The target is an anti-sigma factor antagonist from Variovorax.

Target sequence: MEISSQTEGTHVLVINLREDNLDASNVAEFKETVLALIQPYAHVVLDLTGVKFIDSSGLGAMILCLRQLNARQGDIRLCNLSVTVLALFELMRMNRVFNIHSSREAAVASFG

Starting nanobody, numbered sequentially along the chain: QVQLVESGGGLVQAGGSLRLSCAASGYTDNIFEEGWYRQAPGKERELVAGILLFFGVTYYADSVKGRFTISRDNAKNTVYLQMNSLKPEDTAVYYCAALRPGGRLKDYWGQGTQVTVSS

A model of the two together, with the target as the first chain:
């Protein structure tokens, strides 16, 4: 599983998931890697460029990350969802759970 | 007014089981998710488990996966945490939370129930 990250400004961690999917096949590695990366941060952007499919286990892992950050008054915000993934999120009302942006720049700017 | 009342905490020996309950009242239509959090002395509050009300999607912290199970009785507006194979490190105050859309800092919380696991 390819995951990269970089800090934008002084306070925002941007994580790039470089996989076609987030599902049961790779969700354990996603959780382990991402939960470790976000530990010193409160403000995280998850860039989903190239992700074409997310199943229920993948969604659960994303919510786990969100709620870990929320417990310390942080947030994880999403950007670059494909049309297909965005439609799935809207069907499942995940656009009410996550703060979603059309671009990385917009997501980073949303933290101020 | 939303109220969450936890129950089922107590003292138990390592390897034992407890079932926590969270009875909810006063919900509006904007609650999408319920969860259990815990806070041990001197530590930050951490997520334990959560459940989406509409889809039944559950999620767990790695430290409790396979040992704890979250479930919900929709007729009673009650969420449960079945805790099996308890360890001393599970000792904490356990909080029930009702989570709102966009309300990251405005979620509803119970007052907590103490769980103590003795070795």
């Amino acid at each position: 599983m390819e995951i990269s990250s970089q800090t934008e400004g002084t306070h925002v961690l941007v994580i790039n998931l470089r996989e076609d999917n987030l599902d049961a096949s790779n969700v354990a590695e996603f959780k382990e890697t991402v939960l470790a990366l976000i530990q010193p941060y409160a403000h995280v952007v998850l860039d989903l460029t190239g992700v074409k499919f997310i199943d229920s286990s993948g969604l659960g892992a994303m919510i786990l990350c969100l709620r870990q950050l929320n417990a310390r008054q942080g947030d994880i915000r999403l950007c670059n969802l494909s049309v297909t993934v965005l439609a799935l999120f809207e069907l499942m009302r995940m656009n009410r759970v996550f703060n979603i942006h059309s671009s990385r720049e917009a997501a980073v700017a949303s933290f101020g | 007014q939303v109220q969450l009342v936890e129950s089922g905490g107590g003292l138990v020996q390592a390897g034992g089981s407890l079932r926590l309950s969270c009875a909810a009242s006063g919900y509006t239509d904007n609650i999408f998710e319920e969860g259990w959090y815990r806070q041990a002395p001197g530590k930050e509050r951490e997520l334990v488990a959560g459940i989406l009300l509409f889809f039944g999607v559950t999620y767990y912290a790695d430290s409790v996966k396979g040992r704890f199970t979250i479930s919900r009785d929709n007729a009673k507006n009650t969420v449960y945490l079945q805790m099996n194979s308890l360890k001393p490190e599970d000792t904490a105050v356990y909080y029930c939370a009702a989570l709102r859309p966009g309300g990251r800092l405005k979620d509803y919380w119970g007052q907590g129930t103490q769980v103590t696991v003795s070795s």

All structures and binding outcomes here are computed, not measured.

The first step is L52→E/Y59→F, in the binder's CDR2. L52 rests on target I63 and M94, and Y59 on target G60, I63, L64 and R67. In a word, the prediction is worse, and by far. No reliable complex emerges, plausibly because glutamate brings a charge into a nonpolar patch. The starting design remains the parent, which only a better variant replaces.

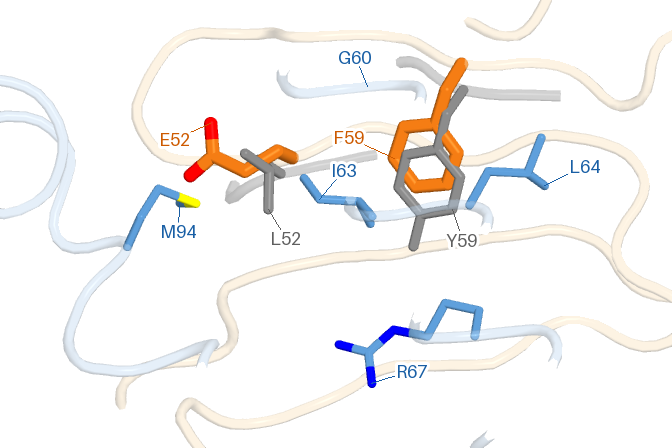
L52→E/Y59→F, with old side chains gray, new ones orange, and target G60, I63, L64, R67 and M94 blue. Dashes in these pictures mark polar contacts in a single prediction; the text follows the consensus of the predictions, so the two can differ.

E33→T/L99→P changes two neighbors of target R67: E33 in CDR1 forms a salt bridge with it, and L99 in CDR3 lies against it. Predicted binding drops steeply, leaving no dependable pose. Threonine cannot supply the charge, and proline may distort the loop.

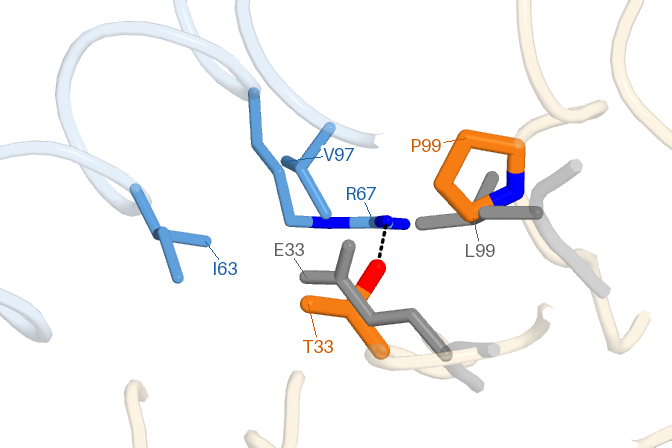
E33→T/L99→P beside target I63, R67 and V97.

F55→W/Y59→N replaces the CDR2 ring touching target M92, along with the tyrosine on the helix bearing target I63. The variant is predicted to bind far worse than the parent. Its placement is uncertain, but tryptophan may crowd its site, while asparagine offers little nonpolar surface.

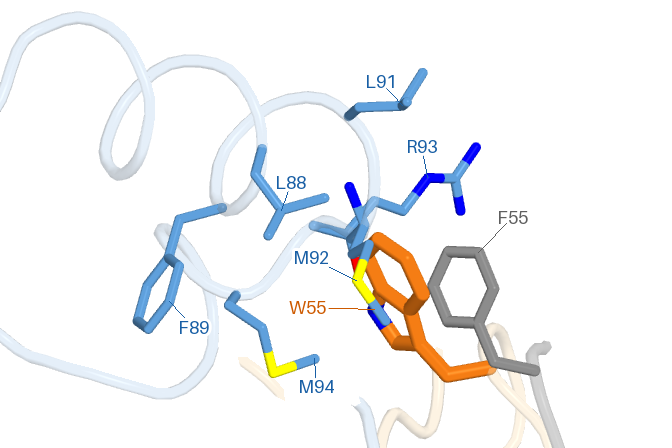
F55→W overlaid on the parent's pose, near target L91, M92 and M94.

Y59→S/P101→V alters the same tyrosine and the CDR3 proline resting on target R96. With these mutations, the computed verdict is severe impairment. New contacts cannot be assigned; losing either the broad aromatic ring or proline's rigidity could be responsible.

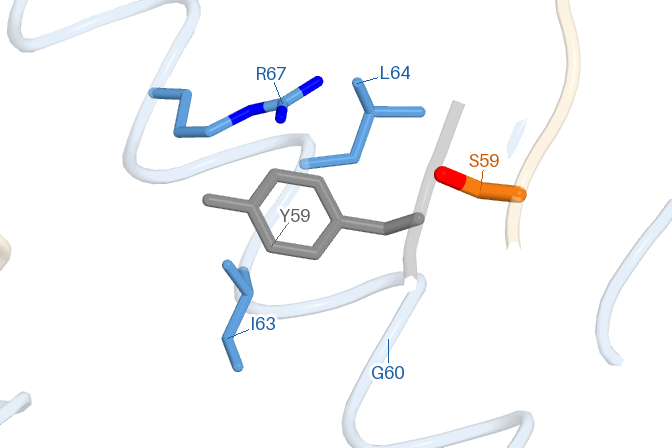
Y59→S facing target G60, I63, L64 and R67.

In V57→K/P101→T, the CDR2 valine grazing target S56 and G60 changes together with that proline. The prediction, in short, is much worse. No convincing pose results, perhaps because lysine is awkward beside the helix or because CDR3 loosens.

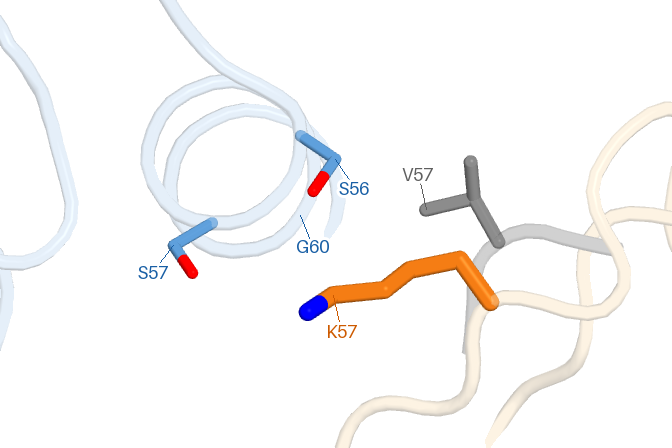
V57→K near target S56, S57 and G60.

F32→M/E33→L exchanges the CDR1 ring lying on target R96 and the acid paired with target R67. Binding falls sharply in the model, without a settled pose. Leucine cannot form a salt bridge, a likely cost, although the two mutations are not separated.

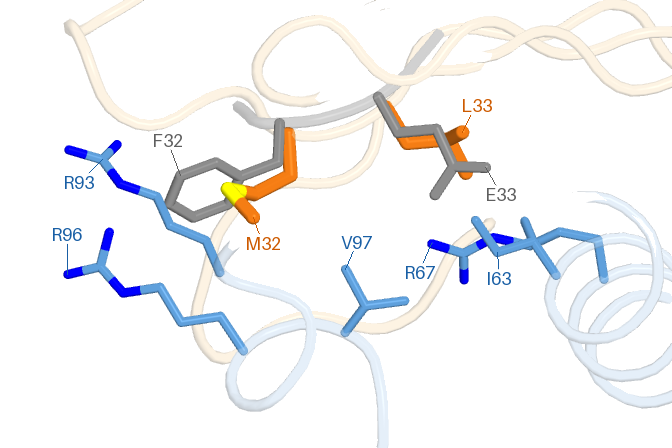
F32→M/E33→L overlaid on the parent's pose, near target R67, R93 and R96.

Y59→P/L105→I replaces the helix-facing tyrosine and a CDR3 leucine that just reaches target Q73. This variant is a far poorer predicted binder than the parent, with no trustworthy placement. Proline lacks both the aromatic surface and a backbone NH, so it may disturb contact and fold alike.

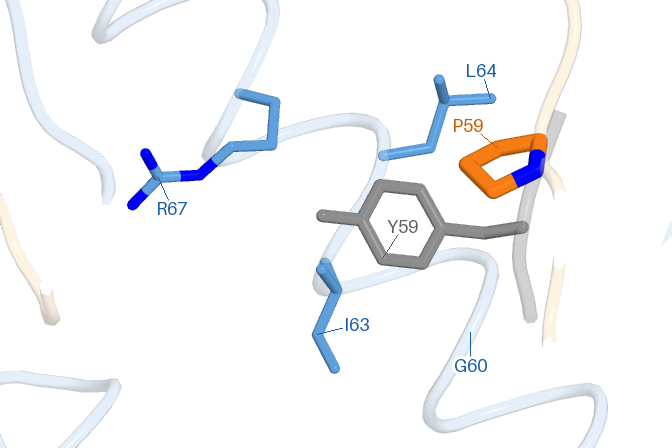
Y59→P beside target G60, I63, L64 and R67.

F32→E/L99→M changes the residues leaning on target R96 and R67, respectively. When both are introduced, the predicted verdict is improvement, and the variant becomes the parent. E32 still lies against target R96 and now forms salt bridges with it and target R93, while M99 keeps the contact with target R67. Matching an acid to neighboring arginines probably helps, though flexible methionine may also fit better.

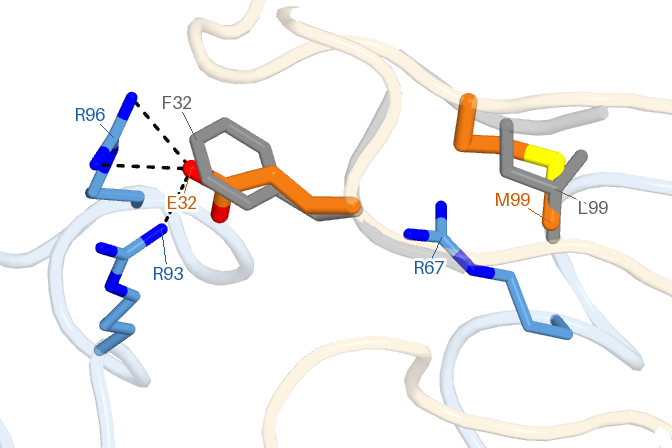
F32→E/L99→M with target R67, R93 and R96.

L52→K/F55→L alters the CDR2 residues that touch target I63 and M92 in this parent. Summed up, the prediction is far worse. The complex is poorly defined; lysine, like glutamate earlier, may be costly to strip of water at position 52.

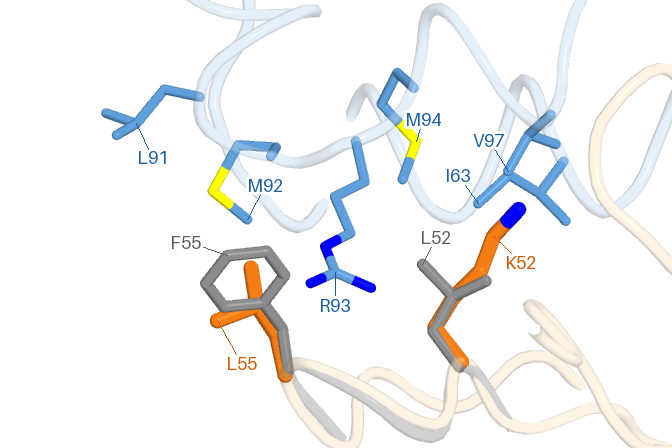
L52→K/F55→L overlaid on the parent's pose, near target I63, M92 and M94.

L52→F/Y59→E changes two residues that meet target I63, with Y59 also covering target L64 and R67. Modelled binding drops heavily, and no reliable pose remains. Phenylalanine may be too bulky, and glutamate seems ill suited to the helix's nonpolar face despite the arginine nearby.

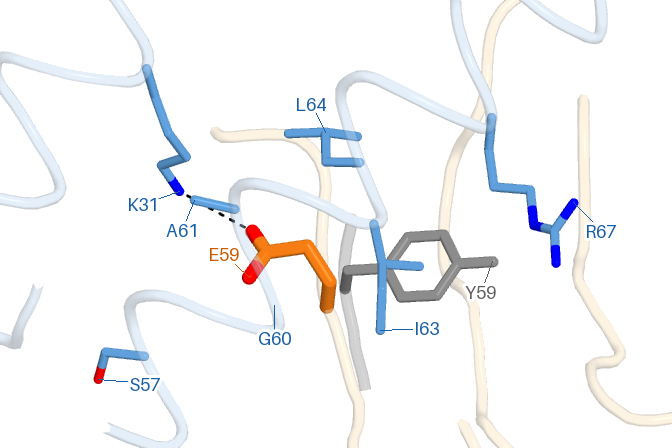
Y59→E near target K31, I63, L64 and R67.

E33→I/V57→F replaces the partner of target R67 and the valine skimming target S56 and G60. The variant is expected to bind much less well than the parent. Its contacts are unresolved, but the missing charge and a large ring close to the helix are both plausible causes.

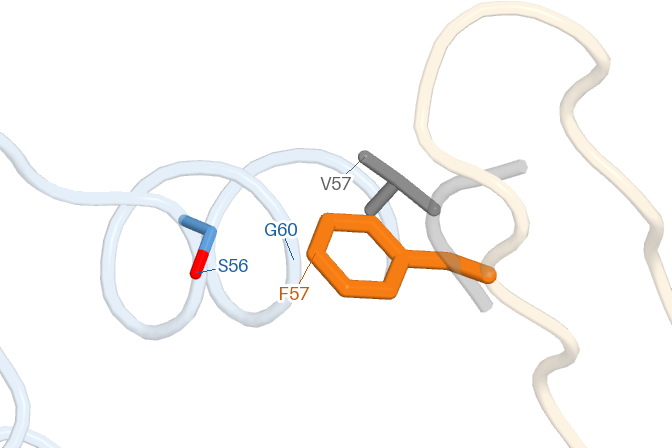
V57→F beside target S56 and G60.

E32→M/E33→Y substitutes the CDR1 acids that pair with target R93, R96 and R67. The model's verdict on this pair is major impairment, with no credible pose. Neutral side chains presumably leave those arginines without a countercharge.

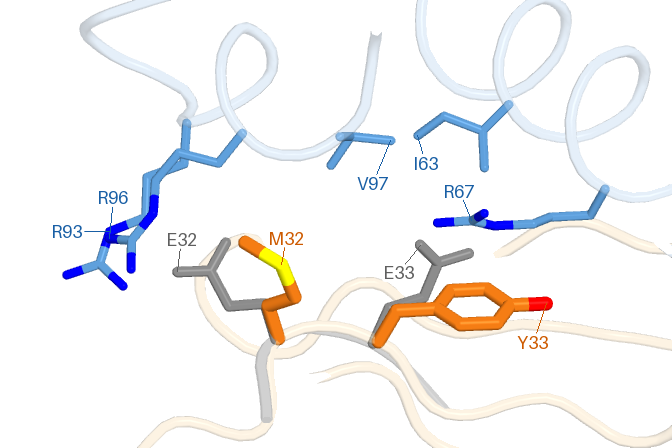
E32→M/E33→Y overlaid on the parent's pose, near target R67, R93 and R96.

F54→Y/Y59→S adds a hydroxyl to the CDR2 ring against target R93 and shortens the residue spanning target I63, L64 and R67. In brief, predicted binding is far worse. No clear pose emerges, and suspicion falls mainly on serine, the more drastic change.

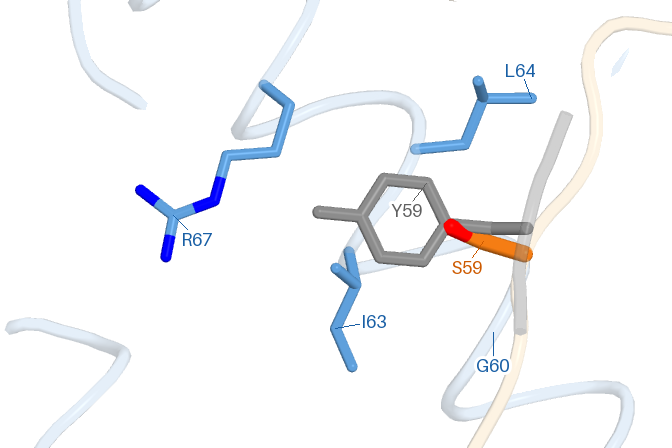
Y59→S with target G60, I63, L64 and R67.

V57→S/Y59→W puts a smaller residue by target S56 and G60 and a larger ring in place of the helix-facing tyrosine. Binding declines greatly, according to the model. With no firm pose to inspect, one can only infer that position 59 needs a particular shape, or that valine's light contact matters.

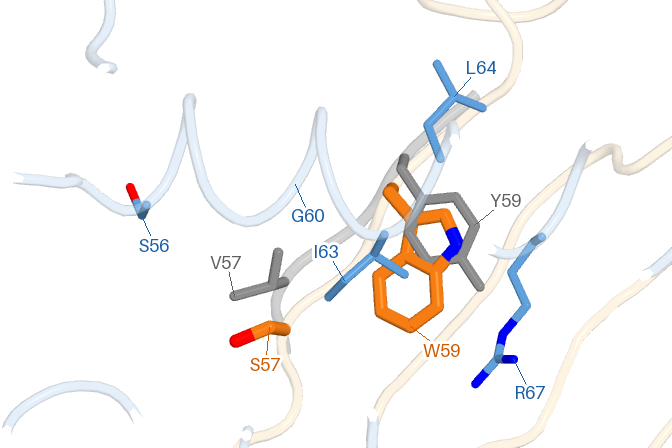
V57→S/Y59→W near target S56, G60, I63 and R67.

E32→W/G102→Q replaces the acid bridging target R93 and R96, and a CDR3 glycine whose backbone hydrogen-bonds to that of target R96. The variant is a worse predicted binder than the parent. W32 touches both arginines but cannot pair with their charges. Q102 keeps the backbone bond and meets target R96 and V97. Elsewhere, Y59 gains target G60, while Y37 and F54 lose target A71 and R93, respectively. The added packing apparently does not repay the lost salt bridges and contacts.

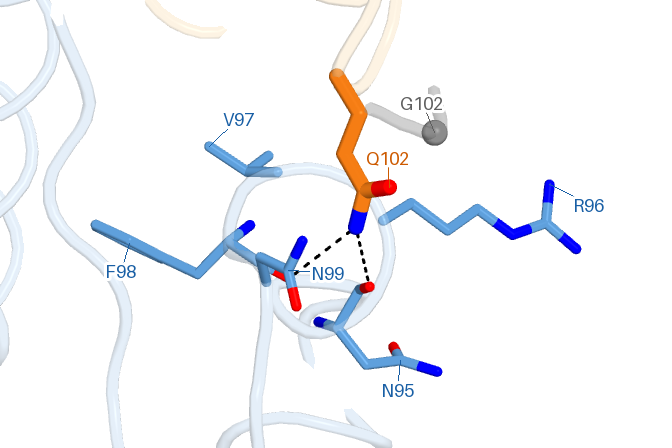
G102→Q beside target N95, R96 and V97.

F54→L/Y59→S exchanges the rings lying on target R93 and on the helix around target I63. Made together, they bring a computed verdict of severe impairment and no dependable complex. Serine at 59 has now fared badly with different partners, which implicates it without isolating it.

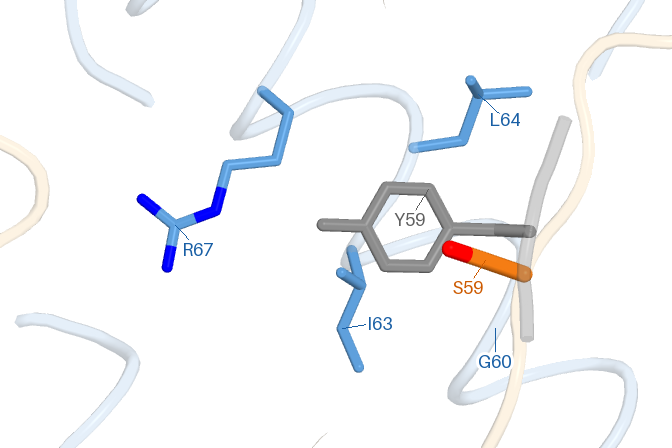
Y59→S opposite target G60, I63, L64 and R67.

F54→W/F55→I changes the adjacent CDR2 rings touching target R93 and M92. In a word, the prediction is better, and this variant becomes the parent. W54 hydrogen-bonds to the backbone of target M92 and lies against target R93, M94 and V97, while I55 only brushes target M92 and M94.

Elsewhere, Y59 gains target G60, and R104 meets target N70 while nearing the like charge of target R67. Packing is lost between E32 and target R96, Y37 and target A71, and L47 and target R67. The benefit could come from either mutation or from this wider resettling.

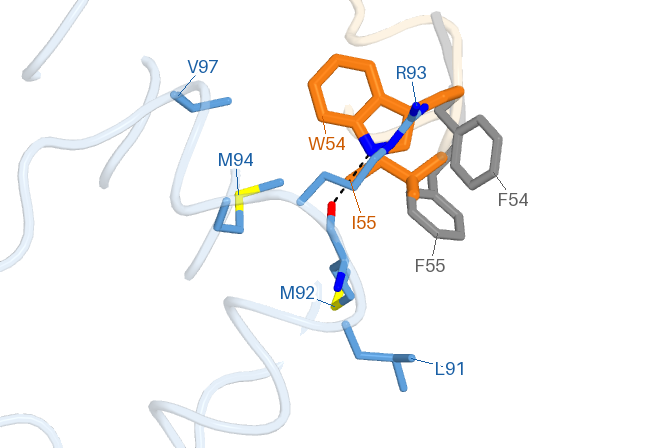
F54→W/F55→I with target M92, R93, M94 and V97.

I55→V/R104→Y trims the isoleucine near target M92 and replaces a CDR3 arginine. Although close to target R67, R104 forms a salt bridge with target D75, touches target N70 and hydrogen-bonds to the backbone of target V97. Predicted binding plunges. Y104 merely grazes target N70, and W54 loses target V97. V55 and W54 now rest on target M92, and L47 regains target R67, but this probably cannot replace the arginine's polar bonds.

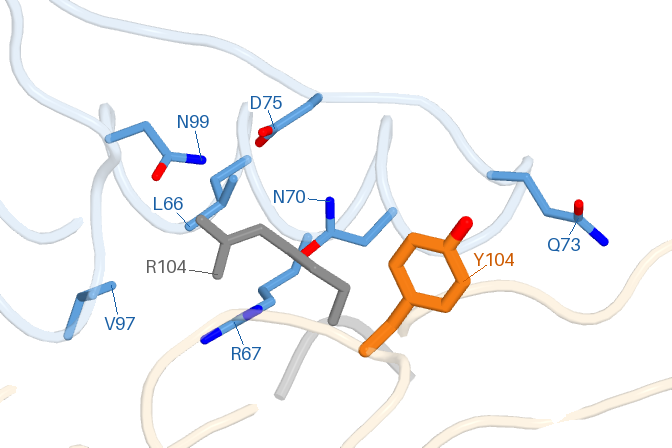
R104→Y among target R67, N70, D75 and V97.

W54→F/G103→S restores phenylalanine where tryptophan contacts target M92, R93, M94 and V97, and changes a CDR3 glycine lightly touching target R67. The variant is predicted to bind better than the parent and replaces it. F54 rests on target M92 and R93 without the hydrogen bond, I55 settles against target M92, and S103 still only skims target R67. The contacts do not clearly explain the gain; the smaller ring may suit I55, or serine may steady the loop.

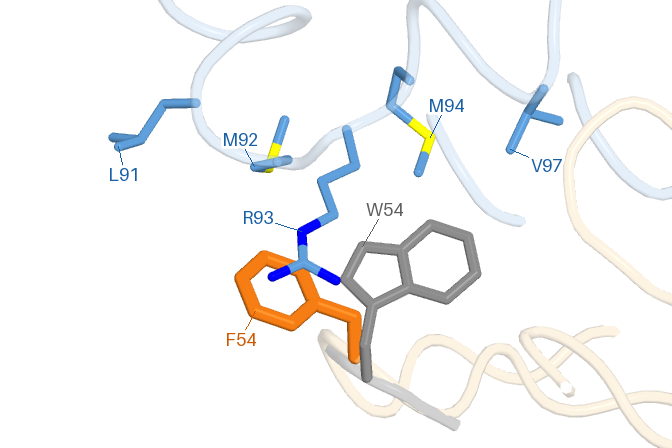
W54→F near target M92, R93, M94 and V97.

The best design overall carries F32→E/F55→I/L99→M/G103→S. It is predicted to bind far better than the start, with moderate confidence in its modelled interface.

Final sequence: QVQLVESGGGLVQAGGSLRLSCAASGYTDNIEEEGWYRQAPGKERELVAGILLFIGVTYYADSVKGRFTISRDNAKNTVYLQMNSLKPEDTAVYYCAAMRPGSRLKDYWGQGTQVTVSS

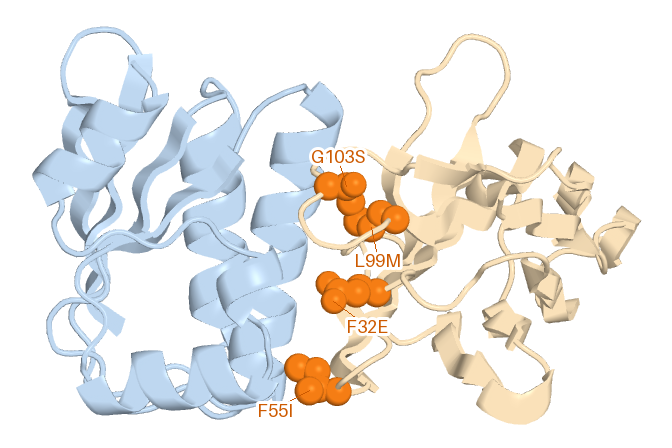
The final complex, with the target pale blue, the binder pale orange and side chains that differ from the start as orange spheres.

The predictions favor a binder that combines matched charges with closely fitted nonpolar packing. Glutamates at 32 and 33 pair with target R96 and R67, arginine at 104 reaches target D75 and the backbone of target V97, and framework D62 pairs with target K31. For packing, they favor tyrosine at 59 across target G60, I63, L64 and R67, leucine at 52 on target I63 and M94, and valine at 57 by target S56 and L59. Phenylalanine at 54 and isoleucine at 55 cover target M92, and methionine at 99 lies along target R67, with serine at 103 nearby.

Because mutations come in pairs, individual preferences remain inferences. With that limit, the predictions argue against removing the charges at 32, 33 or 104, placing a charge at 52, enlarging 57, or replacing Y59 or P101.